Mutating a nanobody against a Cellvibrio ABM domain protein

The target is an ABM domain-containing protein from an unclassified Cellvibrio, possibly just one domain of it.

Target sequence: MAITRINNFEAKVGSEQKLYEFLQSVISVVKNCPGCIGCQLLRSTENSANLVIVEQWDSIEAHRNAASAIPPEQLKAAYDFFATPPSGSYYTE

Starting nanobody (VHH): QVQLQESGGGLVQAGGSLRLSCAVSGIDIRMSFLYWYRQAPGKQRELVAIIYIFGNEIYADSAKGRFTISRDNTKNTVYLQMDNLKPEDTAVYYCNAWYKGRDYWGQGTQVTVSS

This is the structural model for those sequences.
Amino acid sequence: MAITRINNFEAKVGSEQKLYEFLQSVISVVKNCPGCIGCQLLRSTENSANLVIVEQWDSIEAHRNAASAIPPEQLKAAYDFFATPPSGSYYTE
Amino acid sequence: QVQLQESGGGLVQAGGSLRLSCAVSGIDIRMSFLYWYRQAPGKQRELVAIIYIFGNEIYADSAKGRFTISRDNTKNTVYLQMDNLKPEDTAVYYCNAWYKGRDYWGQGTQVTVSS
Repeated sequence: MAITRINNFEAKVGSEQKLYEFLQSVISVVKNCPGCIGCQLLRSTENSANLVIVEQWDSIEAHRNAASAIPPEQLKAAYDFFATPPSGSYYTE
Repeated sequence: QVQLQESGGGLVQAGGSLRLSCAVSGIDIRMSFLYWYRQAPGKQRELVAIIYIFGNEIYADSAKGRFTISRDNTKNTVYLQMDNLKPEDTAVYYCNAWYKGRDYWGQGTQVTVSS
């Protein structure tokens, strides 16, 4: 049974577009990871600083293994775009 | 000023467990990349585990399945749970934080695993 991962992000004022573009690059990596069924980047219609990535995975373990596909230096390069720590949770039907 | 202080090291028999703690002051661990490294005598310092600001965890091959990095944001503290310890895990263990472009290091805590 597929697992849904929902990740929440908040951009600093003025960095909304840069965070969006960075997260698009993350999605292009994630969708090629073993066990990724699909993923979609969403922007809040109420607050453009709030973004969500909704991912479907074969398993929680597949999602955890995908963490190594994103180099730390790439994440550090985007550090200044985030207003708050990102968060995320797993969901199933 | 930023300080990282490791604790929880000591002597343990092979197969045993230890939990290391790293008390952090002066920076917010929620906005930090957090690492455990170790250095055995005569060896280069090696990465053990990372926890990113996104909450994802990365482990060195030598640590996978036995060690768990975690954090307690309310205590601003990072942990390394070490299970099924082996003599080759004997080393000084260091906590490291990357925060706003700078690296901060603790002074280390000795872990000694007897056979």

The target's site is largely hydrophobic. Helices supply F22, L23, V26, R64, A67, S68, P72, L75, K76 and Y79, strands supply R5 and F9, and loops supply F82, T84, P85 and P86. Numbering runs sequentially along each chain, not by an antibody scheme.

Every structure and binding effect here is a computer prediction, not a measurement. Each candidate mutates the nanobody and is compared with the best design so far, initially the starting sequence.

1. What does F54I do in CDR2? It is predicted to weaken binding sharply. The phenylalanine lies against the target's L75, F82 and P86, while the isoleucine candidate cannot be placed reliably. Isoleucine is also hydrophobic, so its shorter shape, branched near the backbone, may be the problem.

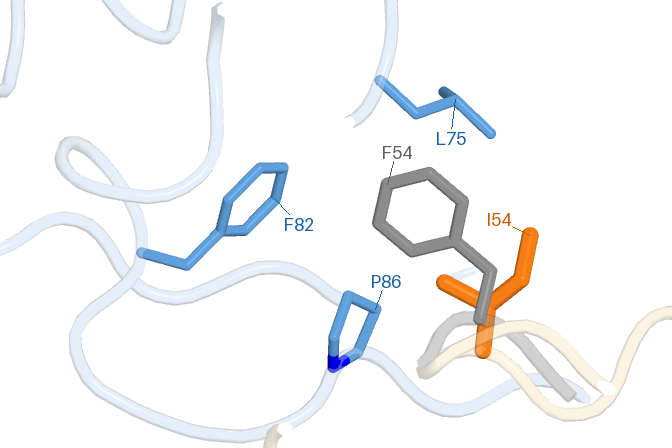
F54I overlaid on the earlier pose beside target L75, F82 and P86, with the old side chain gray, the new one orange and target residues blue. These views use one predicted model apiece and draw its polar contacts as dashes; a bond that most other predictions lack is treated as absent in the text.

2. How does I53V/Y99P fare? The pair is predicted to weaken binding greatly. The nanobody's I53 touches target Y79 and P86, and its Y99 only grazes Y79. No dependable binding position remains. Valine shortens a contacting side chain and proline constrains the CDR3 backbone, so either could be responsible.

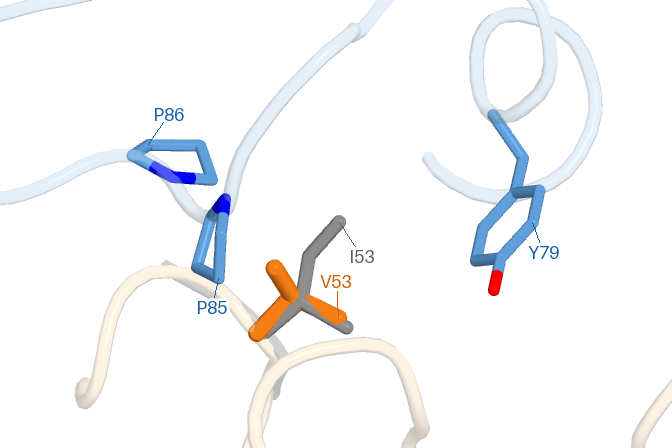
I53V overlaid on the earlier pose, with target Y79, P85 and P86.

3. What about M31N/F54E? Predicted binding is much weaker. The nanobody's M31 rests on target Y79, T84 and P85, and its backbone hydrogen-bonds to Y79. With both it and F54 replaced, the docking is uncertain. Polar groups probably suit these hydrophobic surfaces poorly, though the two effects cannot be separated.

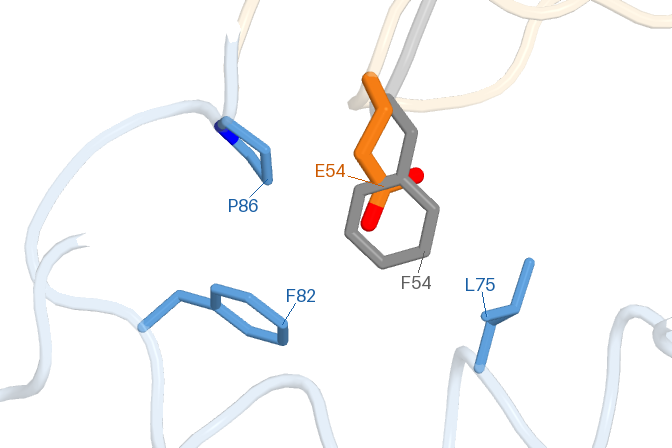
F54E overlaid on the earlier pose, with target L75, F82 and P86.

4. What comes of I53L/I58L? Predicted binding is essentially unchanged, and the starting design stays. The nanobody's L53 still meets target Y79 and P86, while L58 keeps target S68 but loses A67. Its Y52 gains a hydrogen bond to the backbone of target I70, without a net benefit.

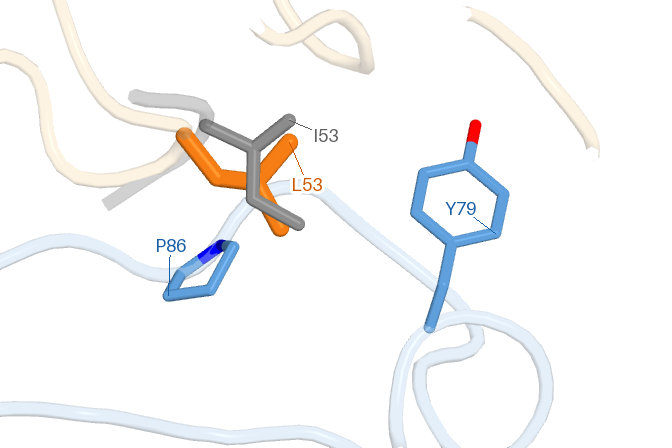
I53L with target Y79 and P86.

5. What does R30T do in CDR1? It is predicted to weaken binding. The arginine leans on target P85, and the threonine candidate has no trustworthy placement. Arginine's long hydrocarbon stem can cover a proline ring, which threonine may be too short to do.

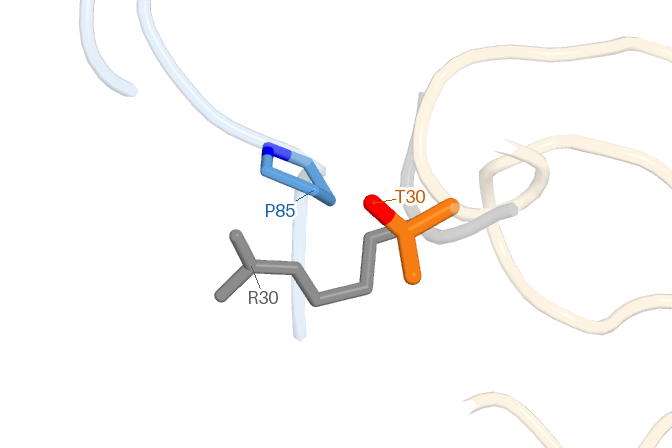
R30T with target P85.

6. And R30Y? This too is predicted to weaken binding. The model no longer places the nanobody with confidence, so a replacement for arginine's contact with target P85 cannot be established. Length alone seems insufficient, and a rigid ring may fit awkwardly here.

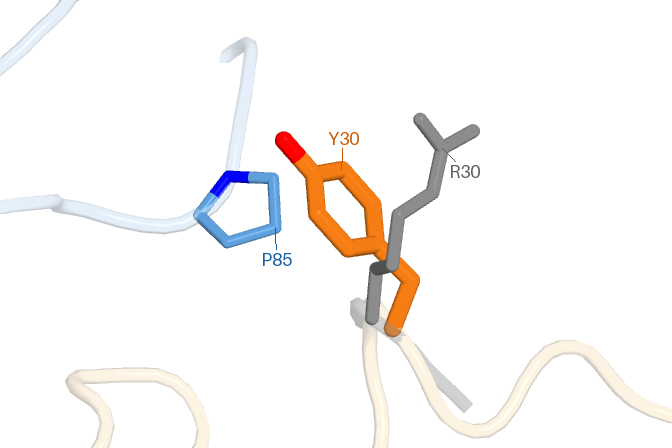
R30Y with target P85.

7. How does F33V compare? It is predicted to weaken binding substantially. The nanobody's F33 lies across target L75 and K76, and with valine the arrangement becomes uncertain. The smaller side chain probably cannot cover this stretch of helix.

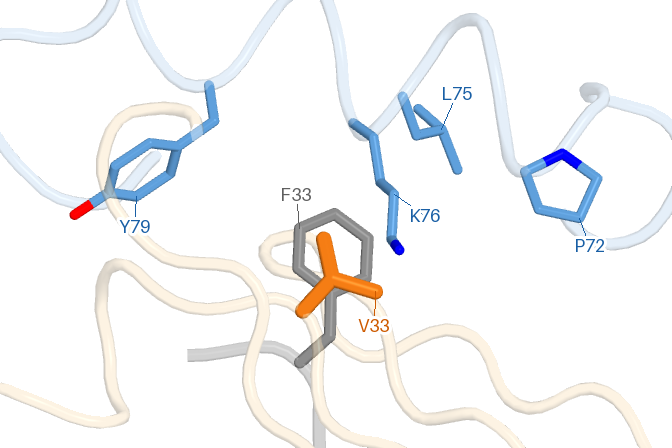
F33V with target P72, L75, K76 and Y79.

8. What happens with Y52E? It is predicted to strengthen binding greatly, and this becomes the best design so far. The tyrosine touches target P72 and L75, whereas glutamate keeps only L75. Meanwhile the nanobody's I53 reaches target F82 and its I58 reaches P72. Removing the ring may let CDR2 settle more closely. No salt bridge appears to explain the gain.

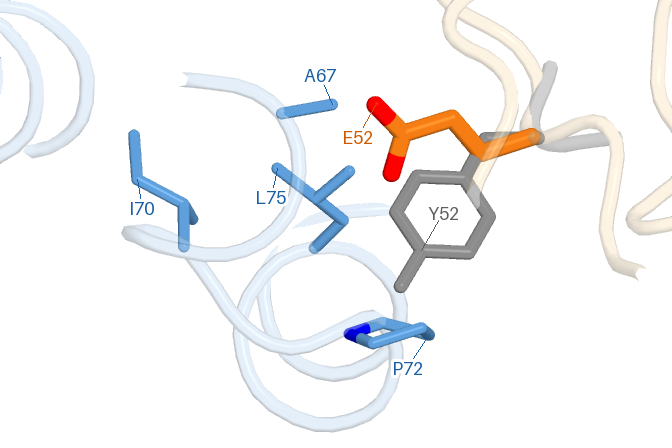
Y52E with target A67, I70, P72 and L75.

9. Where does R30L/N56G lead? The pair is predicted to strengthen binding, and both mutations join Y52E. Leucine preserves arginine's contact with target P85 using a purely hydrophobic side chain. Glycine only brushes target A67, which asparagine rested on, and the nanobody's I53 loses target Y79. These contacts do not explain the gain, and neither mutation can be credited alone.

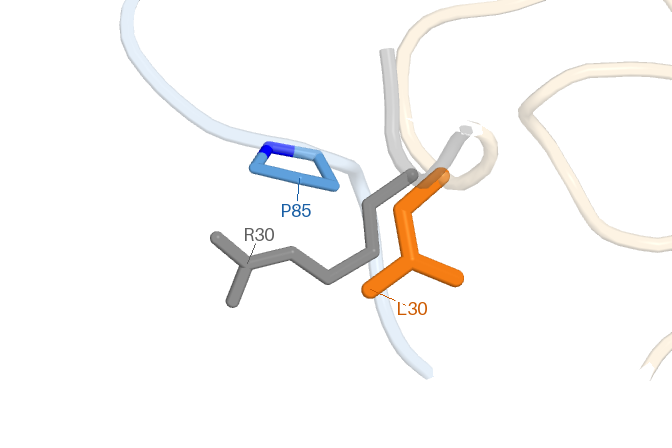
R30L with target P85.

10. What is the effect of F33Q? Predicted binding weakens steeply. The nanobody's F33 by now spans target P72, L75 and K76, and the glutamine candidate finds no convincing position. Together with the valine result, this suggests a need for a broad hydrophobic face.

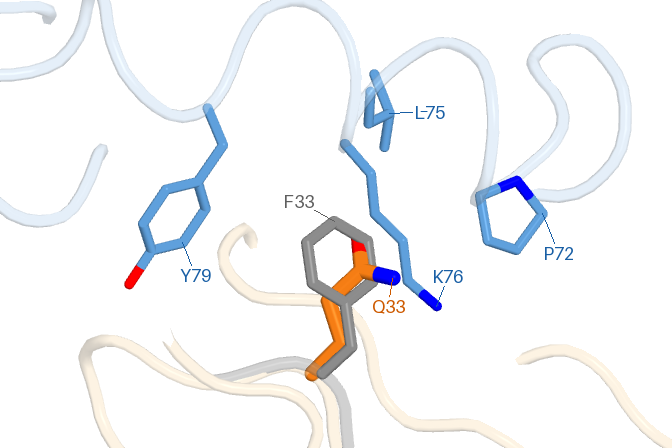
F33Q overlaid on the earlier pose, with target P72, L75, K76 and Y79.

11. What does the reversion E52Y do? It is predicted to weaken binding by a wide margin. Tyrosine keeps target L75, regains P72 and hydrogen-bonds to the I70 backbone, while the nanobody's I58 loses P72. The ring may crowd out its neighbor, and an added hydrogen bond need not mean a better design.

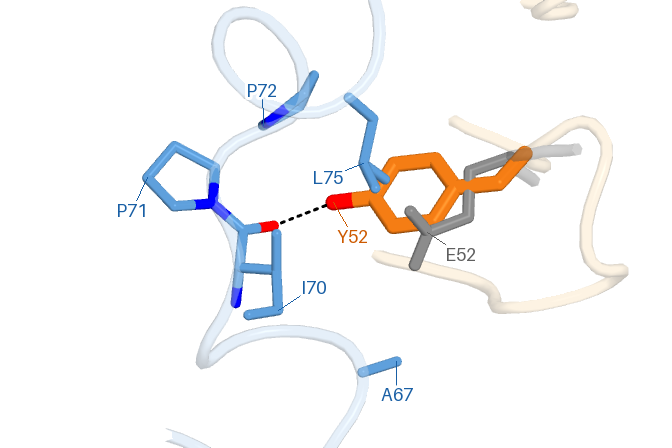
E52Y with target A67, I70, P71, P72 and L75.

12. How about L30R/F54L? Predicted binding stays about level, and neither mutation is kept. Arginine meets target P85 as leucine does. At nanobody position 54, leucine retains target L75 and P86 but gives up phenylalanine's contacts with F9 and F82. The nanobody's M31 also loses target T84, and its I53 loses P86. The tolerance is surprising, but leucine branches farther out than isoleucine and may fit better.

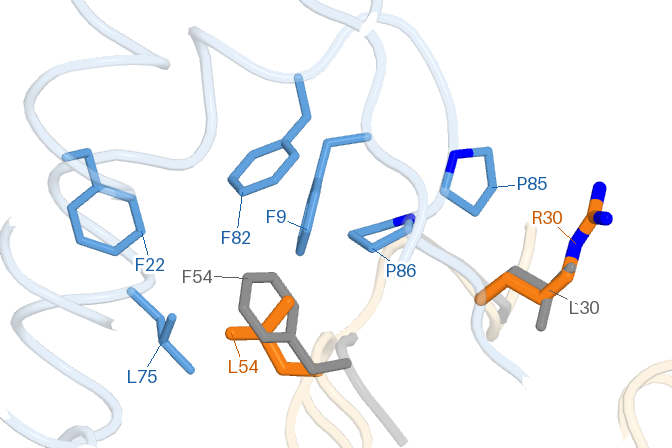
L30R/F54L with target F9, F22, L75, F82, P85 and P86.

13. What does I58L do on its own? It makes little difference to predicted binding and is not carried forward. Both side chains touch target A67, S68 and P72, although the nanobody's I53 regains target Y79. This patch seems to accept either isomer.

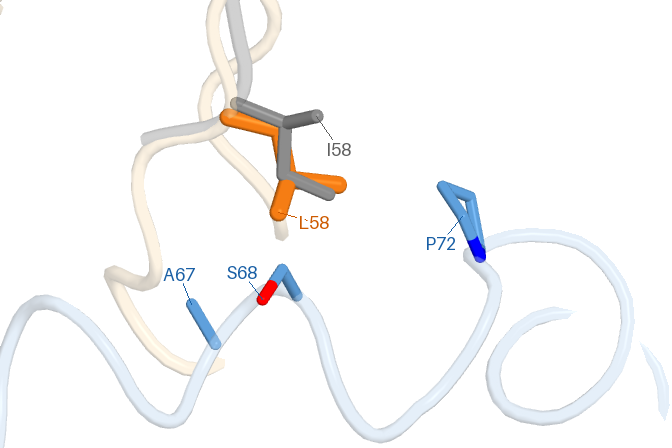
I58L with target A67, S68 and P72.

14. What follows from F54Y? It is predicted to weaken binding severely. The phenylalanine sits among target F9, L75, F82 and P86, and adding a hydroxyl leaves the docking unresolved. The pocket may lack room for that group or a hydrogen-bonding partner for it.

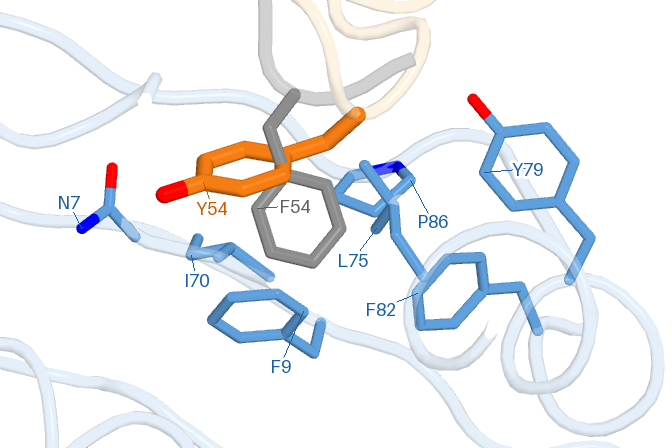
F54Y with target N7, F9, I70, L75, Y79, F82 and P86.

15. How does I53L fare on its own? It is predicted to strengthen binding and is kept. Isoleucine here touches only target P86, while leucine also reaches Y79 and F82, plausibly filling the space by their rings better. The same mutation brought no gain in candidate 4, where it came with I58L and preceded the other kept mutations, so context may matter.

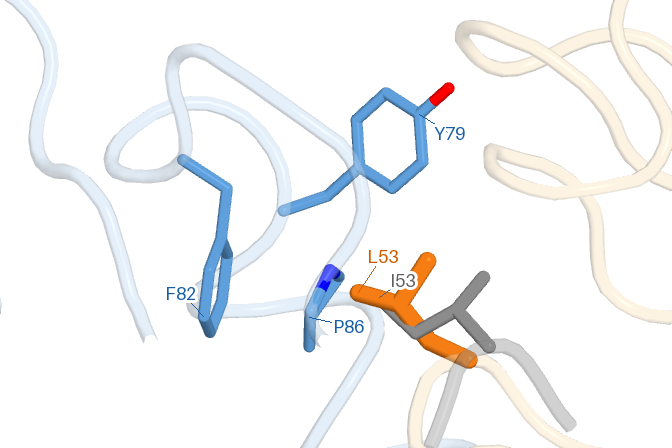
I53L with target Y79, F82 and P86.

16. What does G56D bring? It is predicted to weaken binding, so glycine stays. Aspartate makes fuller contact with target A67, which glycine hardly reaches. A charge beside alanine's methyl group may be costly, or the loop may need glycine's backbone freedom.

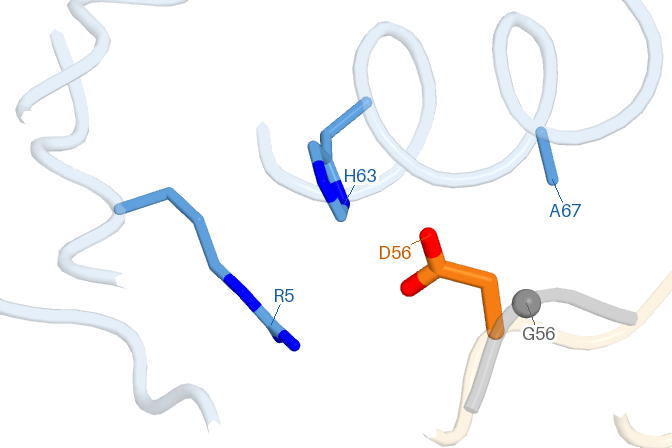
G56D with target R5, H63 and A67.

The best design overall is candidate 15, carrying R30L/Y52E/I53L/N56G. It is predicted to bind far more strongly than the start, with a confidently modelled interface.

Final sequence: QVQLQESGGGLVQAGGSLRLSCAVSGIDILMSFLYWYRQAPGKQRELVAIIELFGGEIYADSAKGRFTISRDNTKNTVYLQMDNLKPEDTAVYYCNAWYKGRDYWGQGTQVTVSS

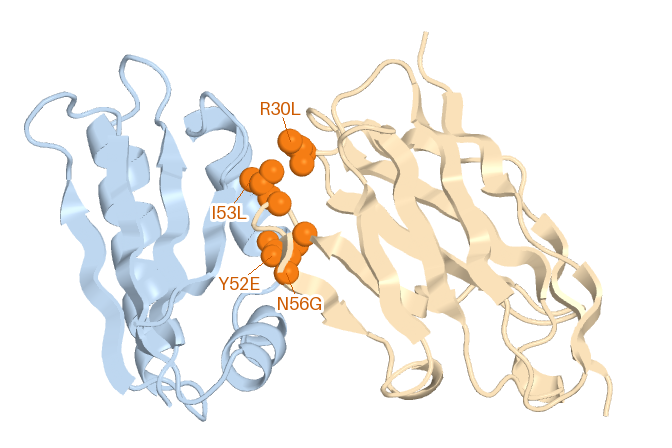
The final complex, with the target pale blue, the nanobody pale orange and side chains that differ from the start as orange spheres.

What does this target want from a binder? The predictions favor well-fitted hydrophobic side chains. The nanobody's F54 sits among target F9, V26, L75, F82 and P86, with L53 alongside against Y79, F82 and P86. Its F33 covers target P72, L75 and K76, and isoleucine or leucine at position 58 covers target A67, S68 and P72. Leucine or arginine at position 30 suits target P85.

The nanobody's M31, Y35, W98 and K100 hold their contacts from start to finish, though none is tested alone. M31 lies on target Y79, T84 and P85 with a backbone hydrogen bond to Y79, and Y35 hydrogen-bonds to target K76. W98 meets target K76 and Y79, and K100 also meets Y79.

On the nanobody, the predictions favor glutamate over tyrosine at 52 and glycine over aspartate at 56. They argue against threonine or tyrosine at 30, valine or glutamine at 33, and isoleucine or tyrosine at 54, as well as the pairs I53V/Y99P and M31N/F54E.